Scientist: The target is the (S)-ureidoglycine aminohydrolase cupin domain-containing protein from Chromatiaceae. Both chains are numbered straight through from their first residue.

Target sequence: MSDLEIRCEHKPSPAKLDVMGVYDWPIWKKEPSTFSWRYDQTETCYVLRGRFRVTPEGGEPQAFGRGDLITFPAGLSCTWEIIEAVEKHYDFA

Starting nanobody, the binder: QVQLQESGGGLVQPGGSLRLSCAASGSTSSIWLMGWYRQPPGKQREWVATINDEGDIYYADSVKGRFAISRDNAKNTVYLQMNDLKPEDTAVYYCNAIAEGSMSWGQGTQVTVSS

This is the structural model for those sequences.
């Protein structure tokens, strides 16, 4: 069974972000709100601004913010809580 | 659940133009943004353009100045105007919508730019 844990690297190096091509990914913005989300594909995202929490179904909330490079694995169902308006680059694989 | 239907693909000569359409149906009031991706032969799918519900528009560097994304909110339809087409633009083009709860893909429409 694949690991369904959310992975996060805080403030990865600029060189890593360039190699990954993060700044070529589309932008997503969201105002403070709460919503459910189901990942059919893995999302990798890099947070430019904001603060939010993601709670996996049956799991504990995890908090994220500016400078986080996050991987949400395919198969994850979760609840998002946007605390401060979020802006992030994202890529689905 | 949102369903997406692309149209407008086809065969075109280099330098030509095509206009792709993506009609959304189902729970369309929950759509936060729509966009276009493409998968060239033998390559990974890549992002092309995005338009969100506030009208902000973003493009991949490879298409800036040649492609234009737009939306008709009354019809829940997103368009991709492709000008000055090049052989490297040959790909299956997919419409994508991010809505409350999940993401949806269309079935794709083939664009072929003859060499």
């Amino acid at each position: 069974m694949s690991d369904l844990e959310i992975r996060c690297e805080h403030k990865p190096s600029p060189a890593k972000l360039d190699v990954m091509g993060v700044y070529d990914w589309p932008i997503w913005k969201k105002e403070p709100s709460t919503f459910s989300w189901r990942y059919d594909q893995t999302e990798t995202c890099y947070v430019l601004r904001g603060r939010f929490r993601v709670t996996p179904e049956g799991g504990e909330p995890q908090a994220f913010g500016r400078g986080d490079l996050i991987t949400f694995p395919a198969g994850l169902s979760c609840t998002w809580e946007i605390i401060e308006a979020v802006e992030k680059h994202y890529d689905f694989a | 659940q949102v369903q997406l239907q692309e149209s407008g693909g086809g065969l075109v000569q280099p330098g030509g133009s095509l206009r792709l359409s993506c009609a959304a149906s189902g729970s369309t009031s929950s759509i936060w943004l729509m966009g276009w991706y493409r998968q060239p032969p033998g390559k990974q799918r890549e992002w092309v353009a995005t338009i969100n519900d506030e009208g902000d528009i973003y493009y991949a560097d490879s298409v800036k100045g040649r492609f234009a994304i737009s939306r008709d909110n009354a019809k829940n339809t997103v368009y991709l105007q492709m000008n000055d087409l090049k052989p490297e633009d040959t790909a299956v083009y997919y419409c994508n919508a991010i809505a409350e709860g999940s993401m949806s893909w269309g079935q794709g429409t083939q664009v072929t730019v003859s060499s």

Every structure and every effect we discuss is computed from modelled interfaces; none has been measured at the bench.

Round one makes three substitutions together: W to N at position 32, N to D at position 52 and S to G at position 102. Evaluate their joint effect on the affinity of the binder for the target.

Colleague: W32, in CDR1, packs against the target's W28, K30, F35 and W37. N52, in CDR2, has no steady contact, and S102, in CDR3, only grazes the target's W37 and R38. Predicted affinity increases by a large margin, so all three substitutions enter the reference. N32 now hydrogen-bonds to W28, packs on it, and reaches the backbone of K29 with its side chain. D52 forms a salt bridge with K29, as does the binder's E54, and I98 gains packing on W28. G102 touches no more than S102 did. A plausible reason is the added negative charge beside the target's lysine, but the three changes arrive together and none can be credited alone.

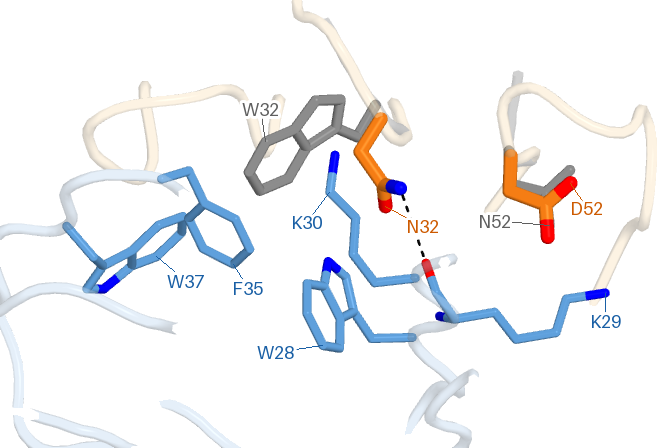
W32N and N52D in close-up, with the old side chains gray, the new ones orange and the target's W28, K29, K30, F35 and W37 blue. Dashes in these pictures mark polar contacts in a single prediction; some don't hold up in repeat predictions, and the text doesn't count them.

Scientist: Next is L to Q at position 33, also in CDR1. Any binding penalty from that?

Colleague: L33 packs on the target's W28. No penalty is predicted; it's a bonus, and Q33 joins the reference. Its side chain hydrogen-bonds to the backbone of I27 and to Y90, while the binder's M103 gives up its packing on W37. The likely gain is that a polar amide can satisfy polar partners that leucine cannot.

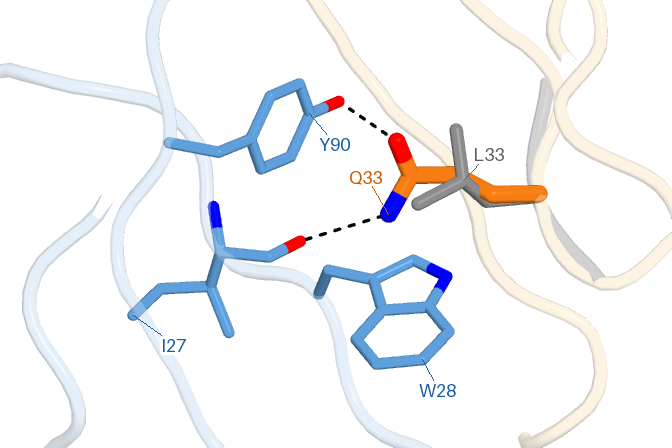
L33Q in close-up, with the target's I27, W28 and Y90.

Scientist: Now CDR3, with G to N at position 101. Is the variant worth pursuing for binding?

Colleague: G101 pairs with the target through its backbone, hydrogen-bonding to the backbones of S36 and R38. The answer is no: it is predicted to bind worse, and the reference stands. Those backbone bonds disappear, leaving N101 with slight contact to S36 and W37. Q33 gains packing on Y90 and the binder's W47 on D24, which evidently doesn't compensate. I infer that a side chain here gets in the way of the close backbone pairing.

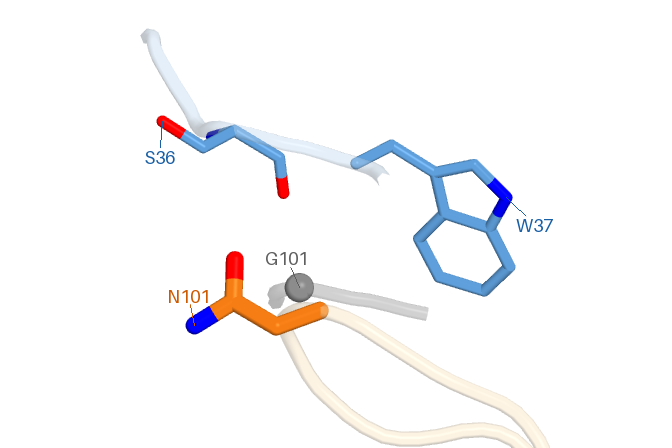
G101N in close-up, with the target's S36 and W37.

Scientist: One residue along, G to I at position 102. Evaluate the effect on affinity.

Colleague: G102 makes only light contact with the target's W37 and R38. Predicted affinity decreases sharply, and the reference is unchanged. The model gives no trustworthy placement for this variant, so there are no new contacts to interpret. My guess is that a bulky, branched side chain has no room at this spot.

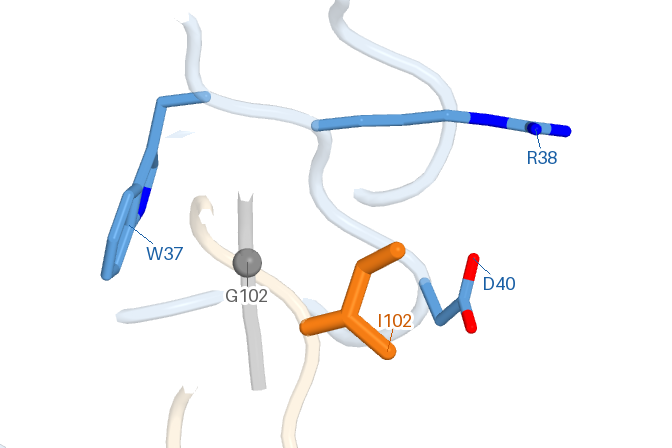
G102I in close-up, with the target's W37, R38 and D40.

Scientist: Another triple: Y to F at position 58, I to V at position 98 and G to F at position 102. Any binding penalty?

Colleague: Y58, in CDR2, packs on the target's I27. I98, in CDR3, packs on W28, W37 and Y90, and G102 still only skims W37 and R38. Yes, a large penalty is predicted, so none of the three is kept. Again the modelled pose is too uncertain to read. Phenylalanine at 102 adds bulk where isoleucine also fared badly, which may contribute, but this round cannot divide the blame.

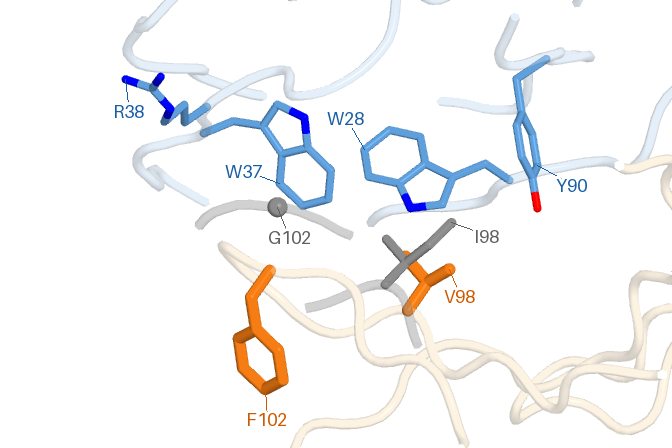
I98V and G102F in close-up, with the target's W28, W37, R38 and Y90.

Scientist: Take position 98 alone, then, with I to L. Is that variant worth pursuing for binding?

Colleague: I98 sits among three target aromatics, W28, W37 and Y90. Yes, it is predicted to bind better, and L98 goes into the reference. L98 packs on the same three residues, so the contact pattern doesn't explain the gain. Leucine carries its branch one carbon further out, and perhaps that shape fills the space a little better.

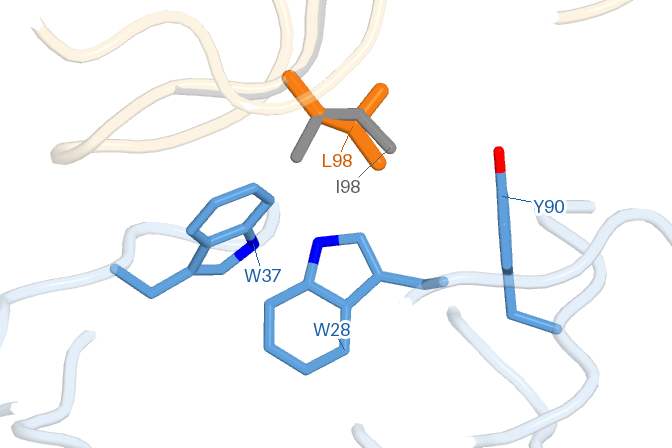
I98L in close-up, with the target's W28, W37 and Y90.

Scientist: Back to CDR1, with N to M at position 32. Evaluate the effect on affinity.

Colleague: N32 hydrogen-bonds to the target's W28, packs on it, and bonds to the backbone of K29. Predicted affinity decreases, and N32 stays. The pose shifts: M32 packs on W37 instead, and both D52 and E54 lose their salt bridges with K29. Methionine's side chain is greasy and cannot replace the amide's hydrogen bonds, which probably accounts for part of the loss.

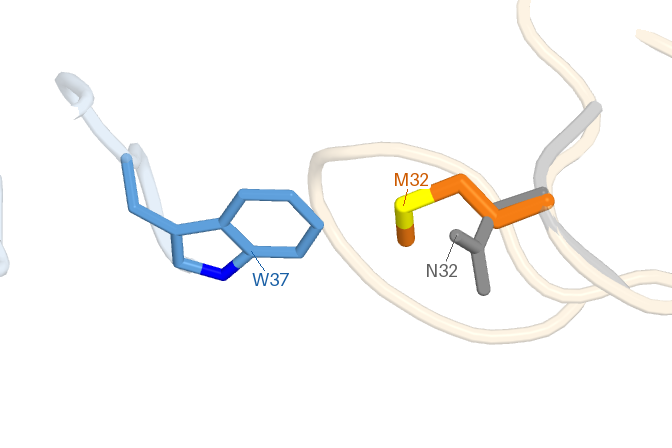
N32M in close-up, with the old binder laid onto the new pose and the target's W37 drawn.

Scientist: Position 101 again, this time G to V. Any binding penalty?

Colleague: G101 still holds its backbone hydrogen bonds to the target's S36 and R38. Yes, a penalty, and a large one by prediction; the reference keeps its glycine. V101 is left with a faint touch on R38. Elsewhere, N32 loses its bond to the K29 backbone and the binder's E100 its packing on F35. As with asparagine, I suspect the side chain itself disrupts the pairing.

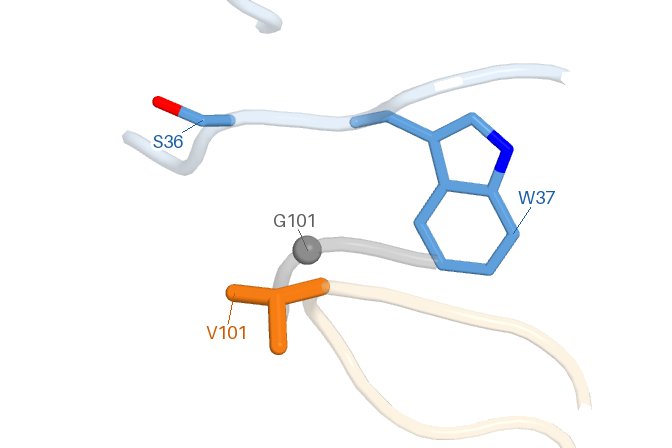
G101V in close-up, with the target's S36 and W37.

Scientist: And a long, charged side chain there, G to R at position 101? Is it worth pursuing for binding?

Colleague: The same two backbone bonds, to S36 and R38, are at stake. No, it is predicted to bind far worse, and the reference holds. Both bonds go, and R101 merely brushes the target's W37. W47 picks up packing on D24, with no sign that this rescues the design. Length and charge seem to be no remedy for losing the backbone pairing.

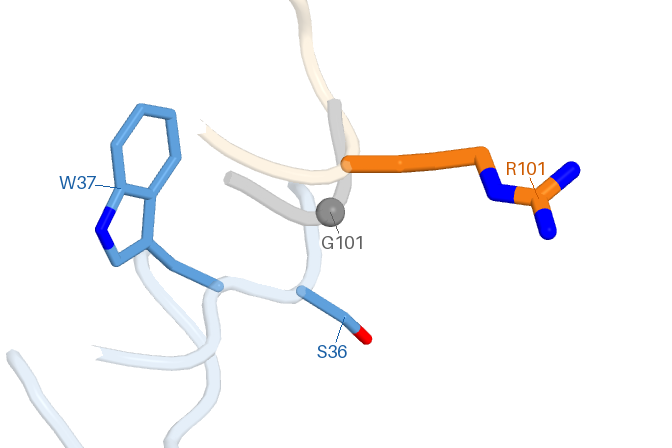
G101R in close-up, with the target's S36 and W37.

Scientist: Position 102 once more, G to L. Evaluate the effect on affinity.

Colleague: In the current reference G102 lightly touches the target's S36, W37 and R38. Predicted affinity decreases by a large margin, so glycine remains. The variant has no dependable modelled pose, and its contacts can't be read. Leucine branches differently from isoleucine yet fares just as poorly, which points towards bulk as the problem.

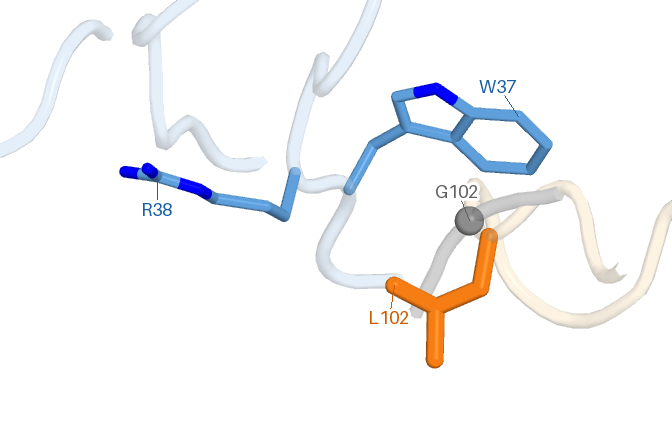
G102L in close-up, with the variant laid onto the earlier design's pose and the target's W37 and R38 drawn.

Scientist: G to N at position 101 was tried before L98 came in. Against the present reference, any binding penalty?

Colleague: G101 contributes the same backbone bonds to S36 and R38 as before. Yes, a penalty, and this time a large one is predicted; the reference doesn't move. N101 keeps the backbone bond to S36 but not the one to R38, and L98 loses its packing on the target's W28. Even partly preserved pairing appears not to be enough.

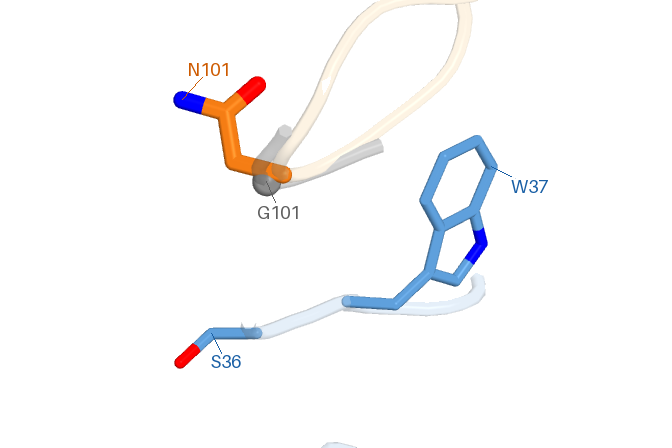
G101N in close-up, made on the L98 background, with the target's S36 and W37.

Scientist: What about the smallest step away from glycine, G to A at position 101? Is that variant worth pursuing for binding?

Colleague: It puts a single methyl group where G101 pairs with S36 and R38. No, it is predicted to bind far worse, and glycine is retained. Both backbone bonds vanish, leaving a marginal contact with the target's W37. Since so small a group is poorly tolerated, the likely requirement is for no side chain at all.

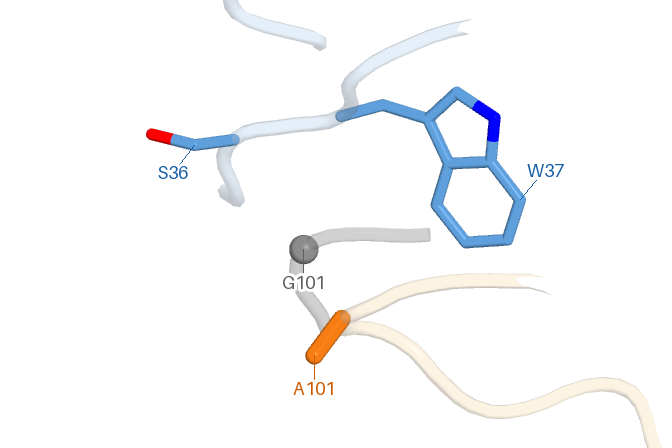
G101A in close-up, with the target's S36 and W37.

Scientist: Over to CDR2, with Y to W at position 58. Evaluate the effect on affinity.

Colleague: Y58 packs on the target's I27. Predicted affinity decreases, again by a large margin, so Y58 stays. The binder settles in a different pose, with W58 packing on S13 and P14, away from the original site. Tryptophan is also aromatic but larger, and its size may be what the original arrangement can't accommodate.

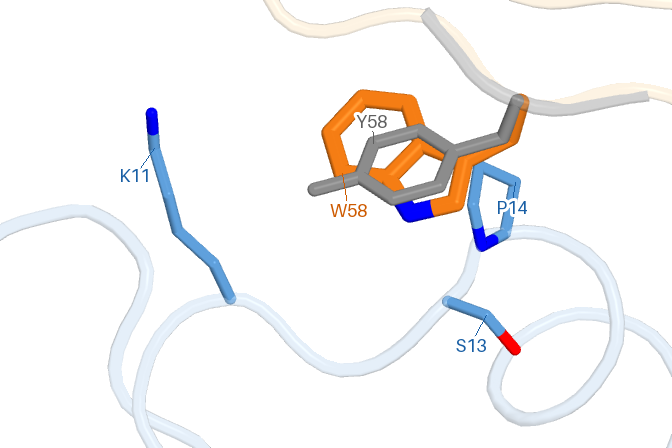
Y58W in close-up, with the old binder laid onto the new pose and the target's K11, S13 and P14 drawn.

Scientist: Then Y to F at position 58, by itself. Any binding penalty?

Colleague: The ring that packs on I27 is kept and only the hydroxyl goes. Yes, a large penalty is predicted, and the reference is unchanged. F58 still packs on I27 and adds P26, but the pose shifts: D52 loses its salt bridge with K29, and L98 its packing on W28. The hydroxyl seems to matter, though the listed contacts don't show how.

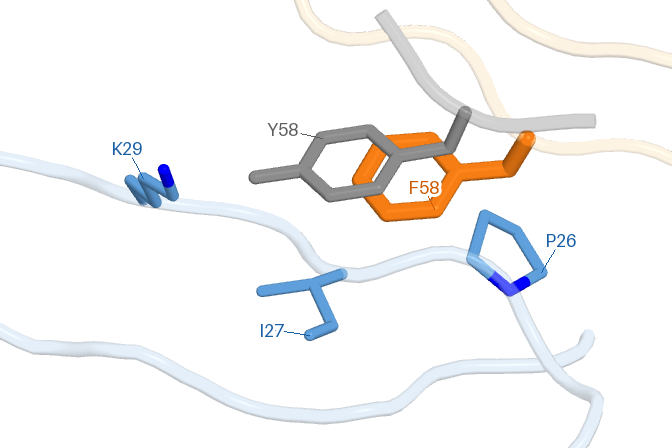
Y58F in close-up, with the target's P26, I27 and K29.

Scientist: D to E at position 52 keeps the charge and lengthens the side chain. Is it worth pursuing for binding?

Colleague: D52 forms a salt bridge with the target's K29. No, it is predicted to bind far worse, and D52 remains. The model offers no reliable position for E52, so whether the salt bridge survives is unclear. With the charge unchanged, the extra length is the natural suspect.

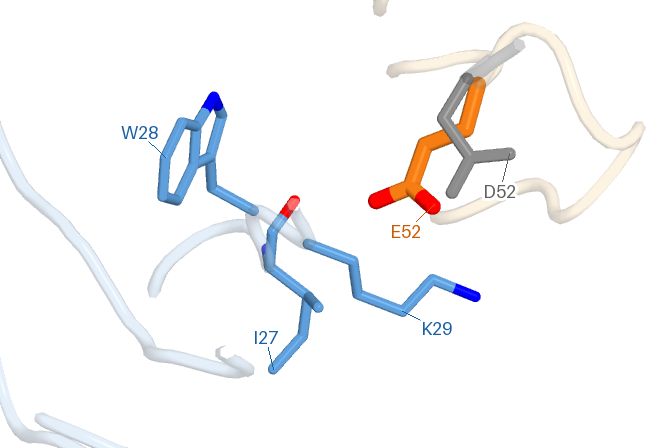
D52E in close-up, with the variant laid onto the earlier design's pose and the target's I27, W28 and K29 drawn.

Scientist: Another small polar residue in CDR1: N to S at position 32. Evaluate the effect on affinity.

Colleague: N32 has its hydrogen bonds to W28 and to the K29 backbone, plus packing on W28. Predicted affinity decreases greatly, and asparagine is kept. S32 has no lasting contact with the target, and the salt bridges from D52 and E54 to K29 are lost too. Serine is polar but shorter, so it probably can't reach what asparagine reaches.

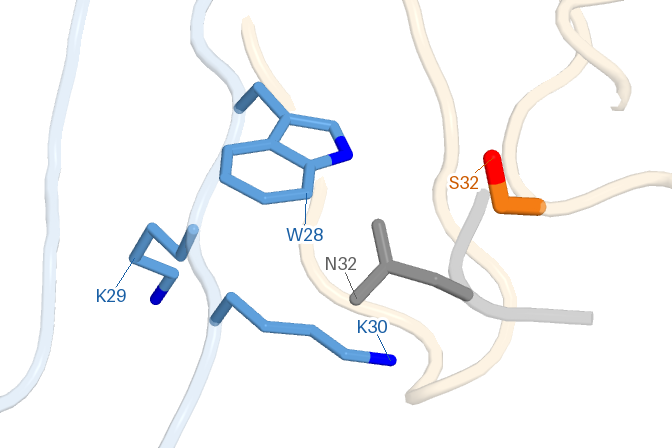
N32S in close-up, with the target's W28, K29 and K30.

Scientist: In CDR3, M to F at position 103. Any binding penalty?

Colleague: M103 packs on the target's F92. Yes, a large one is predicted, and the reference keeps its methionine. No pose is credible enough to show what F103 touches. Phenylalanine is hydrophobic too, so greasiness alone isn't sufficient; its stiffer, bulkier ring may fit badly.

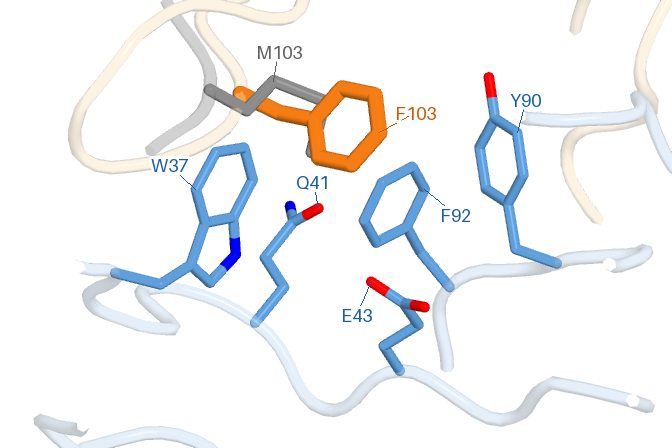
M103F in close-up, with the target's W37, Q41, E43, Y90 and F92.

Scientist: One more triple: Y to W at position 58, L to S at position 98 and G to L at position 101. Is the combination worth pursuing for binding?

Colleague: Y58 packs on I27, L98 on W28, W37 and Y90, and G101 holds its backbone bonds to S36 and R38. No, it is predicted to bind far worse, and nothing is carried forward. The modelled placement is unreliable, so new contacts can't be assigned. Serine gives up most of leucine's hydrophobic surface, a likely cost, but its share can't be separated from the other two.

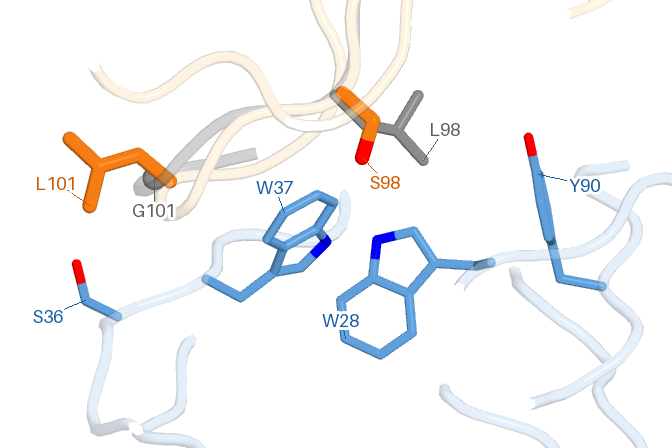
L98S and G101L in close-up, with the variant laid onto the earlier design's pose and the target's W28, S36, W37 and Y90 drawn.

Scientist: Which design stands as the overall best?

Colleague: The one carrying N32, Q33, D52, L98 and G102, predicted to bind far better than the starting nanobody.

Final binder: QVQLQESGGGLVQPGGSLRLSCAASGSTSSINQMGWYRQPPGKQREWVATIDDEGDIYYADSVKGRFAISRDNAKNTVYLQMNDLKPEDTAVYYCNALAEGGMSWGQGTQVTVSS

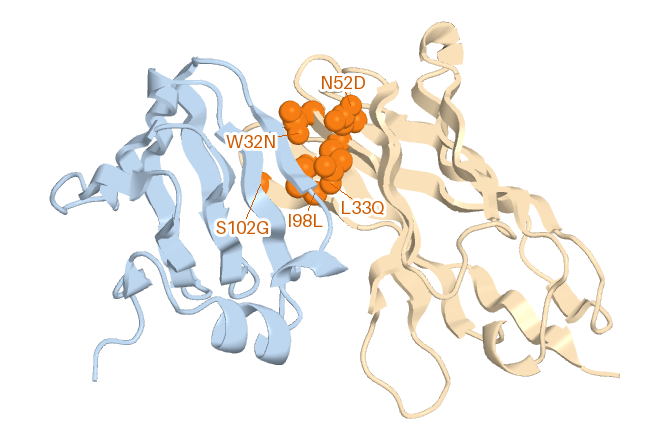
The whole final complex, with the target pale blue, the binder pale orange and the side chains that differ from the start shown as orange spheres.

Scientist: So what does this target want from a binder?

Colleague: The predictions favor acids facing the target's K29. D52, E54 and D56 all form salt bridges with it, and at 52 aspartate is preferred to the longer glutamate. In CDR1 they favor side chains that hydrogen-bond: asparagine at 32, where methionine and serine both lose out, and glutamine at 33 rather than leucine.

In CDR3, position 98 wants a hydrophobic side chain among W28, W37 and Y90, with leucine ahead of isoleucine. Valine and serine there were tried only in combinations, so their own effects are open. Position 101 should stay glycine, since alanine, asparagine, valine and arginine are each predicted to cost binding. At 102, avoid isoleucine and leucine; phenylalanine looks doubtful too, but was never tested alone, and glycine's advantage over the original serine was never isolated. Keep methionine at 103 rather than phenylalanine, and tyrosine at 58, where neither phenylalanine nor tryptophan substitutes well.